Side-chain changes in a minibinder against Mucilaginibacter PhoP

The starting design is an 80-residue minibinder that lays its strands against a helical face and neighbouring loops of PhoP, a two-component response regulator from Mucilaginibacter. Structures and outcomes alike come from computation, and none is measured by experiment.

Target sequence: MKTALIIEDDKDTLDILGYIVNDIGLKNVNSRTILTTHEIYELSPHIILLDHFLNMKLGDNLCLKIKSDPAIKHIPVIMLSTHLNIEVIAKKSLADTYLAKPFDIGDLTGLINTFII

Starting binder: QKVYVAKDVKVEVDGDKAKAKVTVKVSDDEEVELDVEFPVNKMGFVEVKGKSKDGKERTFRVQPWRYKDGYILFFVPEPN

Predicted structure:
Amino acid sequence: MKTALIIEDDKDTLDILGYIVNDIGLKNVNSRTILTTHEIYELSPHIILLDHFLNMKLGDNLCLKIKSDPAIKHIPVIMLSTHLNIEVIAKKSLADTYLAKPFDIGDLTGLINTFII
Amino acid sequence: QKVYVAKDVKVEVDGDKAKAKVTVKVSDDEEVELDVEFPVNKMGFVEVKGKSKDGKERTFRVQPWRYKDGYILFFVPEPN
Repeated sequence: MKTALIIEDDKDTLDILGYIVNDIGLKNVNSRTILTTHEIYELSPHIILLDHFLNMKLGDNLCLKIKSDPAIKHIPVIMLSTHLNIEVIAKKSLADTYLAKPFDIGDLTGLINTFII
Repeated sequence: QKVYVAKDVKVEVDGDKAKAKVTVKVSDDEEVELDVEFPVNKMGFVEVKGKSKDGKERTFRVQPWRYKDGYILFFVPEPN
């Protein structure tokens, strides 16, 4: 079973995202806090859903760290955010793609499917 | 892990507000009817309360998420 790592500090959004990825056949691993690259390596998820704003920290720093690490840079990262400049932020962070909140559930699941099968 | 989902919800939109009447199945033998009002095109939740037929009160945080031409409503119960 393929695994999605979901990083989102809002518990309700995190639980809902977990439901959504489970509904399309992935195992969710939920985190309300930023993970280290070592922790991500240990998890070895098949895809990462990364909220841009995590407890006053910017998820773009984590995304750039992931994409700079040869052991984990292959893992697709979708950035999620309400930020008006998410397209620019995602590009600078080397994210594989992004979705601006609010987004359509079908757009999220469609993107996930393009990266995992 | 305690997320309840209402699909195929008839949502009535009036300006920047949306309204829906939904039934949430909490278990095989417990359903709660809820009147939900939420802002259109915003991420967030509203708190709603309802009663089962037994008179049990349930409180949910409801997040409407866009899906195609409508919404799927996600209901997260408040911790006891």

The binder's Trp65 and Phe74 cover a hydrophobic patch around target Ile16, Ile20 and Ile105. Its Met43 rests on the target loop at Lys101 and Pro102, its Arg66 forms a backbone hydrogen bond with target Ile105, and its Arg61 pairs with target Asp12. Each round changes the binder and is compared with the template, meaning the best design so far.

Round 1 makes R66A+F74M, and predicted binding seems far weaker than the template's. In the template, Arg66 hydrogen-bonds to the target backbone at Pro102 and Ile105, while Phe74 covers target Ile16, Tyr19, Ile20 and Ile105. The variant cannot be placed reliably, so its contacts are unknown and neither change can be singled out.

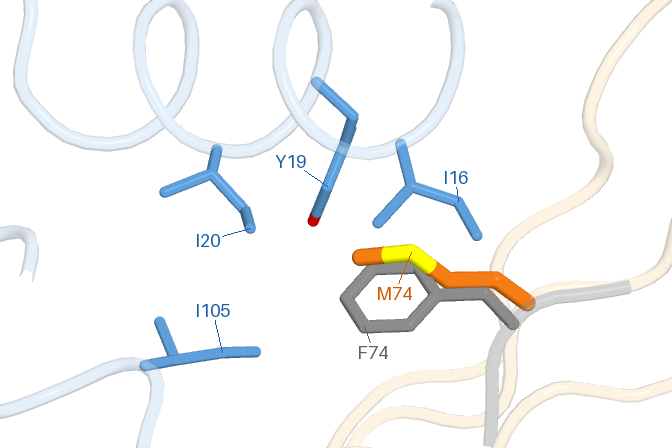
F74M near target Ile16, Tyr19, Ile20 and Ile105, with the old side chain gray, the new one orange and target residues blue. Dashes in these pictures mark polar contacts in a single prediction; some don't hold up in repeat predictions, and the text doesn't count them.

Round 2 introduces M43W+W65F, and computed affinity rises sharply. Met43 reaches only target Lys101 and Pro102, whereas Trp43 adds Thr13, Thr82 and Phe103. The smaller Phe65 keeps target Ile16, Phe103 and Ile105 but gives up Thr13, Leu17 and Ile20. The broad indole seems well suited to spanning the target's loops and helix from position 43, though the credit belongs to the pair. Both changes enter the template.

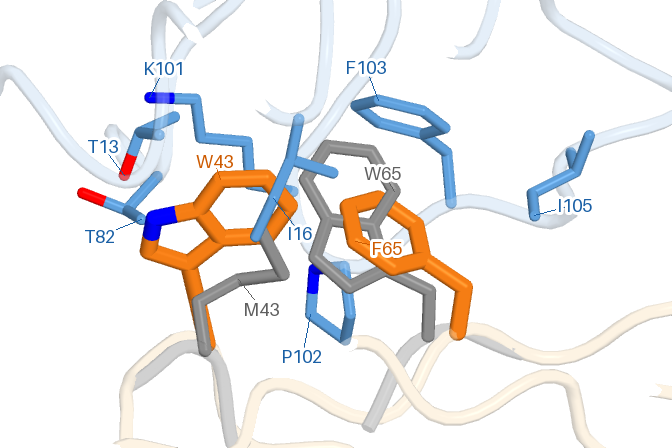
M43W and W65F among target Thr13, Ile16, Thr82, Lys101, Pro102, Phe103 and Ile105.

In round 3, the W43F+F65W variant is predicted to bind much less tightly. Phe43 falls short of target Thr13 and Phe103, and the binder's Arg61 no longer lies against target Asp12. Trp65 regains target Leu17 and Ile20, apparently without making up the difference. It seems to matter which position carries the larger ring. The template stands.

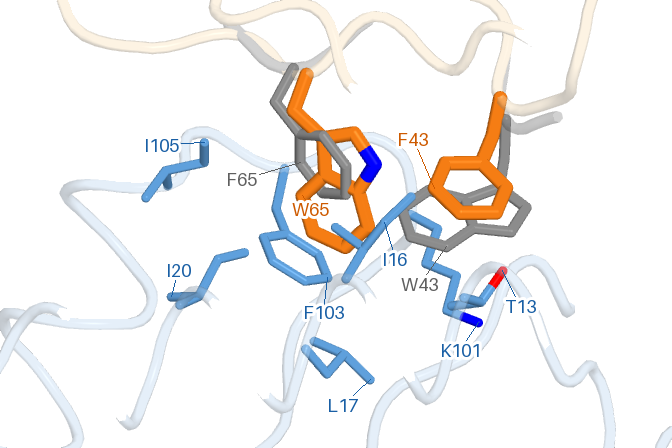
W43F and F65W with target Thr13, Ile16, Leu17, Ile20, Lys101, Phe103 and Ile105.

Round 4 puts I72K+F74I in place, and the modelled binder holds the target far more weakly. Lys72 still meets target Ile105, but brings a charge to a nonpolar spot. Ile74 retains target Ile16 and Tyr19 while losing Ile20 and Ile105, which suggests that it is too short to span the patch. Both changes are dropped.

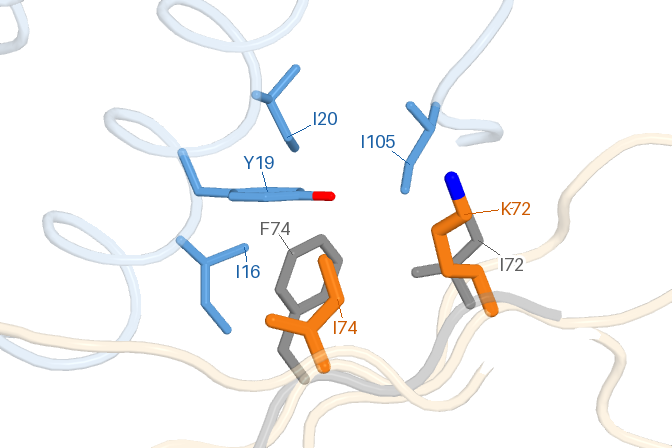
I72K and F74I beside target Ile16, Tyr19, Ile20 and Ile105.

Round 5, F65W+R66P, probably leaves recognition about the same in the model. Trp65 adds target Leu17, Ile20 and a hydrogen bond to the backbone of Phe103, while the binder's Trp43 loses touch with that residue. Pro66 trades target Asp104 for Pro102 and Phe103. The backbone bond to target Ile105 survives, presumably through the carbonyl of residue 66, since proline has no amide hydrogen. Gains and losses may cancel, and the template is kept.

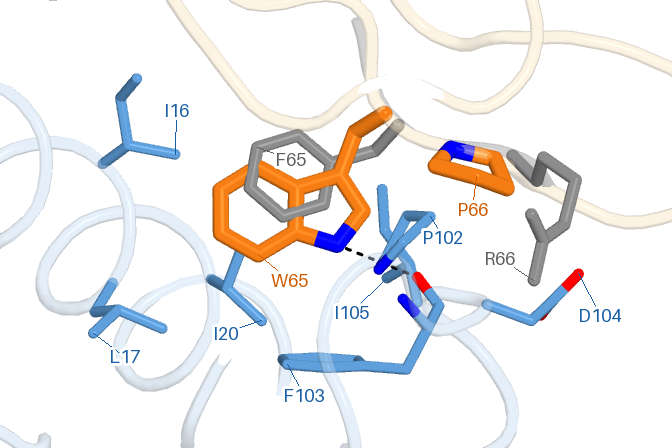
F65W and R66P against target Ile16, Leu17, Ile20 and the stretch from Pro102 to Ile105.

For Q1L+K68A in round 6, the predicted change in binding is a decrease. Gln1 hydrogen-bonds to target Asp12, which leucine's side chain cannot do, and Leu1 finds no lasting contact. Ala68 only grazes target Asp104, where Lys68 makes a hydrogen bond through its backbone. Weaker ties to these two acidic residues may explain the loss, and neither change is retained.

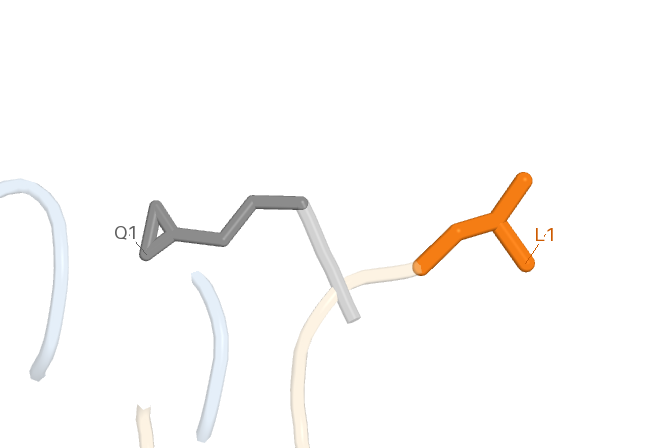
Q1L, with the old binder laid onto the new pose and no target residue close enough to draw.

Round 7 makes Q63F+R66A, and computed binding strength seems far below the template's. Phe63 settles on target Ile16, which Gln63 only brushes. Ala66 keeps the backbone bond to target Ile105 but leaves Asp104. The binder also loses the Lys68 hydrogen bond to target Asp104 and the packing of Arg61 on target Asp12. The added hydrophobic contact apparently cannot offset these losses, so the template stays.

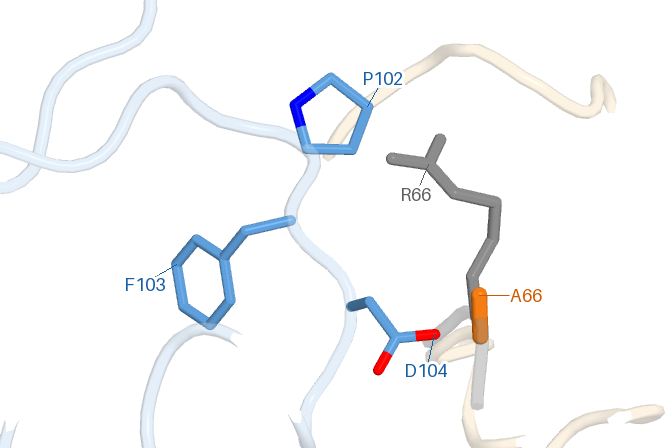
R66A next to target Pro102, Phe103 and Asp104.

Round 8 introduces N41I+W43M, and predicted affinity falls steeply. Asn41 scarcely reaches target Pro102, while Trp43 spreads from target Thr13 across both loops. No dependable pose emerges for the variant. Losing the indole is a plausible cause, but the starting design docks with Met43, so Ile41 or the pairing of Met43 with Phe65 may also matter. The variant is set aside.

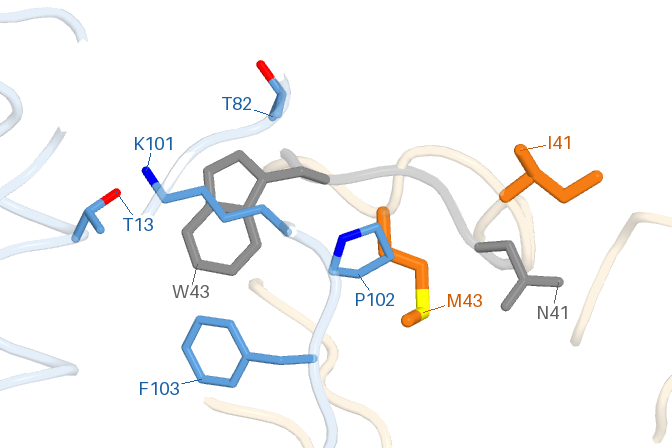
N41I and W43M, with the variant laid onto the earlier design's pose near target Thr13, Thr82, Lys101, Pro102 and Phe103.

In round 9, the Y67R+K68R variant is expected to bind less tightly. Arg67 keeps target Ile105 but loses Gly106, a residue with no side chain, over which a flat tyrosine ring can lie closely. Arg68 preserves the positive charge yet loses the backbone hydrogen bond to target Asp104. Extra charge seems a poor substitute for fit here, and the template is unchanged.

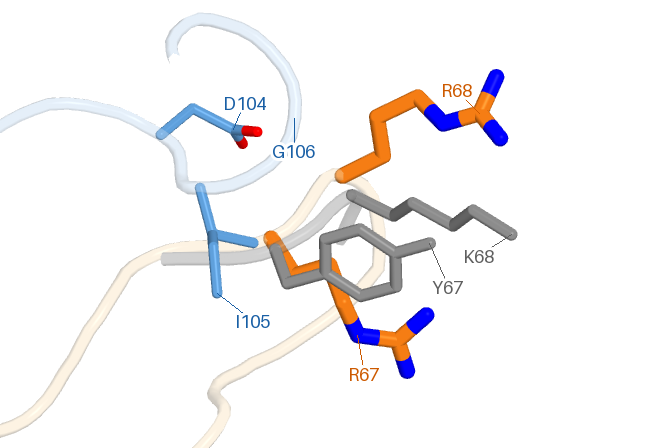
Y67R and K68R alongside target Asp104, Ile105 and Gly106.

Round 10 puts R61A+F65Y in place, and the modelled binder plausibly binds worse. Ala61 cannot form the salt bridge that Arg61 makes with target Asp12. Tyr65 meets the same target residues as Phe65, namely Ile16, Phe103 and Ile105. The missing salt bridge is the visible loss, although a hydroxyl in nonpolar surroundings could also carry a cost. Neither change goes forward.

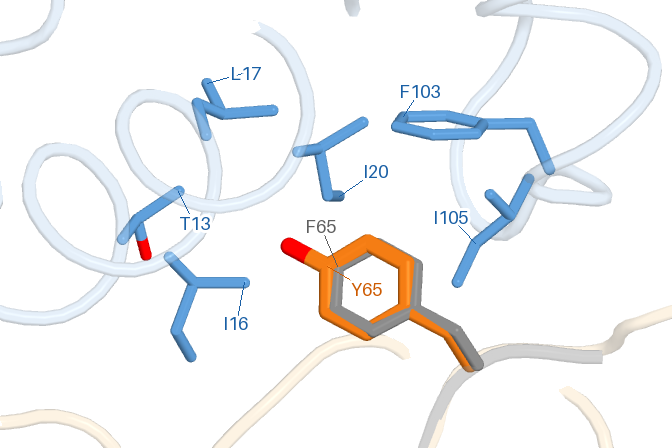
F65Y among target Thr13, Ile16, Leu17, Ile20, Phe103 and Ile105.

Round 11, Q1S+V76K, probably enhances recognition in the model. Ser1 hydrogen-bonds to target Asp15, whereas Gln1 bonds to Asp12. Lys76 keeps valine's contacts with target Asp12 and Ile16 and adds salt bridges to Asp12 and Asp15. Its long chain and charged tip suit this meeting of nonpolar and acidic surface, apparently enough to outweigh the like charge of nearby target Lys11. The binder's Val3 also gains target Tyr19. The pair joins the template.

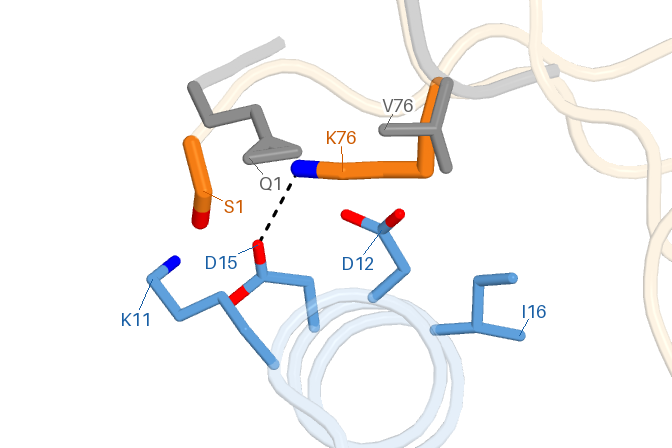
Q1S and V76K near target Lys11, Asp12, Asp15 and Ile16.

For V5P+Q63L in round 12, the predicted change in binding is an increase. Pro5 rests on target Tyr19 just as Val5 does. Leu63 packs against target Ile16, replacing a polar glutamine that hardly reaches it, and the binder's Phe45 picks up target Thr13. Fuller hydrophobic cover of the target helix is a likely reason, though proline's stiffness could contribute. Both changes are carried forward.

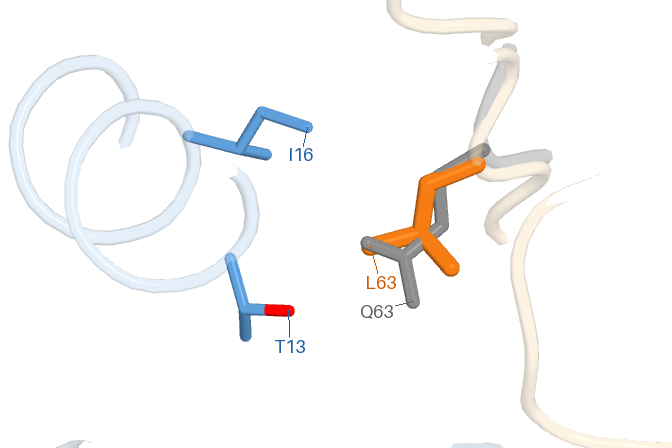
Q63L beside target Thr13 and Ile16.

Round 13 makes R61K+F65Y, and predicted binding seems far weaker than the template's. Arg61 by now bridges target Asp10 and Asp12, while Lys61, lacking the broad guanidinium group, pairs only with Asp12. Tyr65 keeps the contacts of Phe65, which now include target Ile20. However, the binder's Trp43 loses target Thr13 and Phe103, and its Phe45 loses Thr13. Two conservative changes thus appear to unsettle their neighbours, and the template stands.

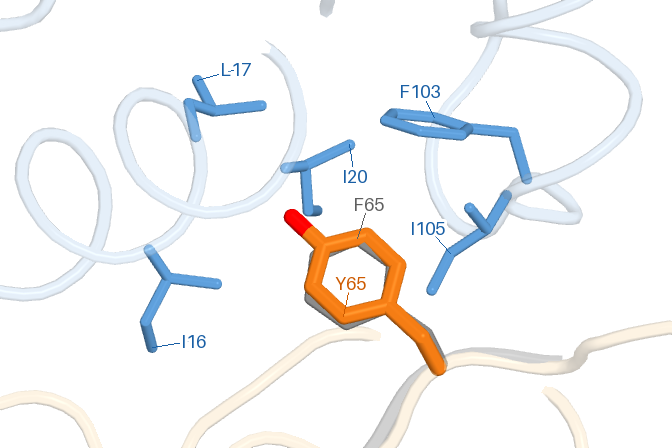
F65Y with target Ile16, Leu17, Ile20, Phe103 and Ile105.

Round 14 introduces P5A+K7R, and computed affinity roughly matches the template's. Ala5 still meets target Tyr19, so that contact does not need proline. Arg7 forms a salt bridge with target Asp23, which Lys7 barely reaches, but the binder's Lys68 loses its hydrogen bond to target Asp104. The two effects may balance, and the changes are not adopted.

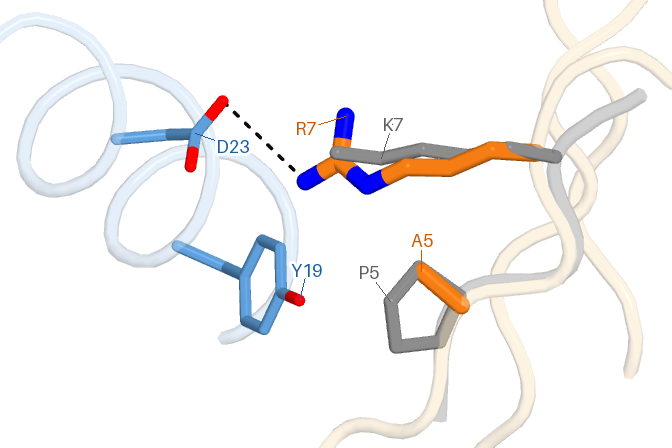
P5A and K7R near target Tyr19 and Asp23.

In round 15, the F65I+F74M variant is expected to bind less tightly. Ile65 keeps target Phe103 and Ile105 but loses Ile16 and Ile20, and Met74 loses target Ile105. The binder's Trp43 also parts from target Thr13, and its Tyr67 from target Gly106. Both replacements are hydrophobic, which suggests that the reach and shape of the rings matter too. The template keeps both phenylalanines.

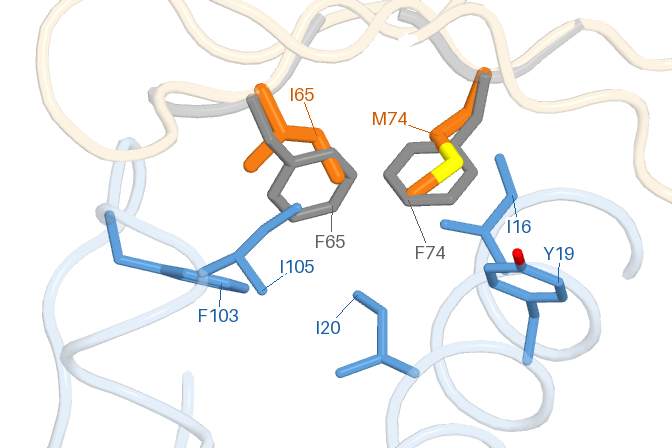
F65I and F74M over target Ile16, Tyr19, Ile20, Phe103 and Ile105.

Round 16 puts F65I+K76R in place, and the modelled binder plausibly binds worse. Ile65 again misses target Ile16 and Ile20, and the binder's Trp43 again loses target Thr13. Arg76 preserves the salt bridges to target Asp12 and Asp15 but gives up lysine's contact with Ile16. With the charge pairing intact, thinner hydrophobic packing is the likelier cause. Both changes are dropped.

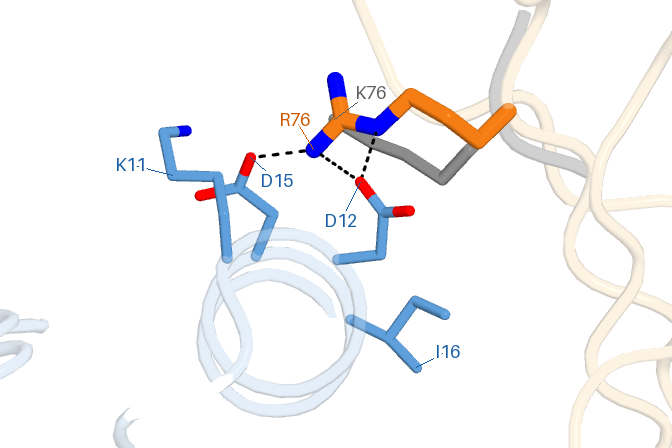
K76R near target Lys11, Asp12, Asp15 and Ile16.

Round 17, R61Y+F65A, probably impairs recognition severely in the model. Tyr61 makes no lasting contact where Arg61 bridges target Asp10 and Asp12, and Ala65 touches only target Ile105. New hydrogen bonds, from the binder's Lys7 to target Tyr19 and its Trp43 to target Thr13, seem unable to replace the lost charge pairing and packing. The template stays.

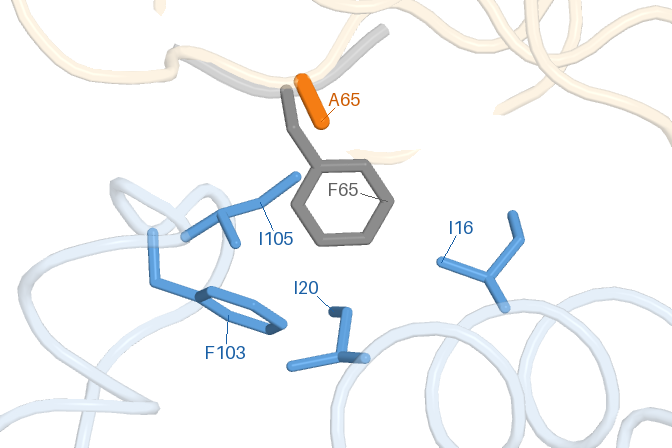
F65A facing target Ile16, Ile20, Phe103 and Ile105.

For F45N+F65V in round 18, the predicted change in binding is a large decrease. Phe45 covers target Asp12, Thr13 and Ile16, whereas Asn45 offers just a hydrogen bond to Asp12. Val65 reaches only target Ile105. The binder's Arg61 also loses target Asp10, and its Phe74 loses target Ile20. Removing both rings probably leaves the hydrophobic face poorly covered, and neither change is kept.

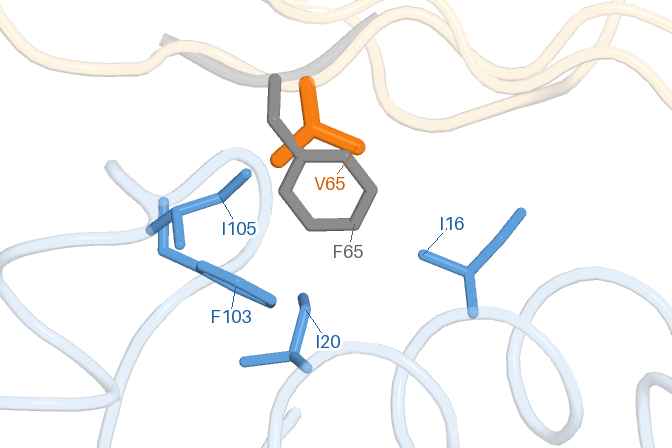
F65V facing target Ile16, Ile20, Phe103 and Ile105.

The best design overall is the template from round 12, which carries Q1S+V5P+M43W+Q63L+W65F+V76K. Its modelled interface is confident, and it is predicted to bind far better than the start.

Final binder: SKVYPAKDVKVEVDGDKAKAKVTVKVSDDEEVELDVEFPVNKWGFVEVKGKSKDGKERTFRVLPFRYKDGYILFFKPEPN

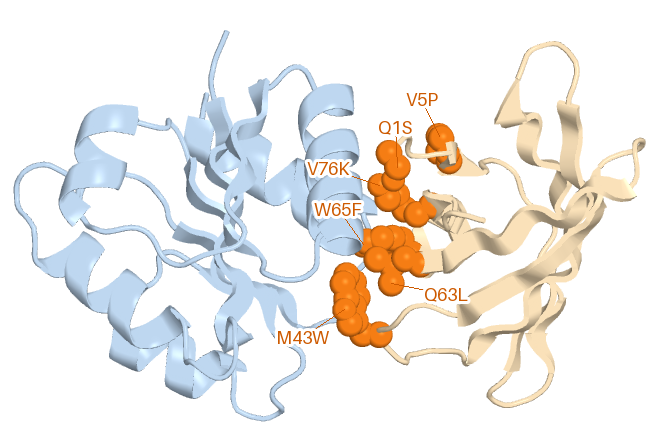
The whole final complex, with the target pale blue, the binder pale orange and side chains that differ from the start as orange spheres.

The predictions favor broad hydrophobic cover of target Ile16, Tyr19, Ile20, Phe103 and Ile105. On the binder, that means phenylalanine at 45, 65 and 74, supported by Leu63 and Ile72, with Trp43 reaching from target Thr13 into the loops. Tryptophan at 65 is tolerated alongside Trp43 and Pro66. At the acidic edge, the predictions favor Arg61 for target Asp10 and Asp12, Lys76 for target Asp12 and Asp15, and a polar residue at 1. They also favor keeping the backbone bonds from binder positions 66 and 68 to target Ile105 and Asp104, with Tyr67 over target Gly106.

The designs predicted to bind worse suggest avoiding aliphatic residues or tyrosine at 65, smaller side chains at 43, loss of the ring at 45, 67 or 74, alanine at 66 and replacement of Arg61. Because changes come in pairs, these preferences are inferred from combinations. Across them, the predictions favor well-filled hydrophobic packing bordered by salt bridges, and a new hydrogen bond does not appear to repay a lost ring.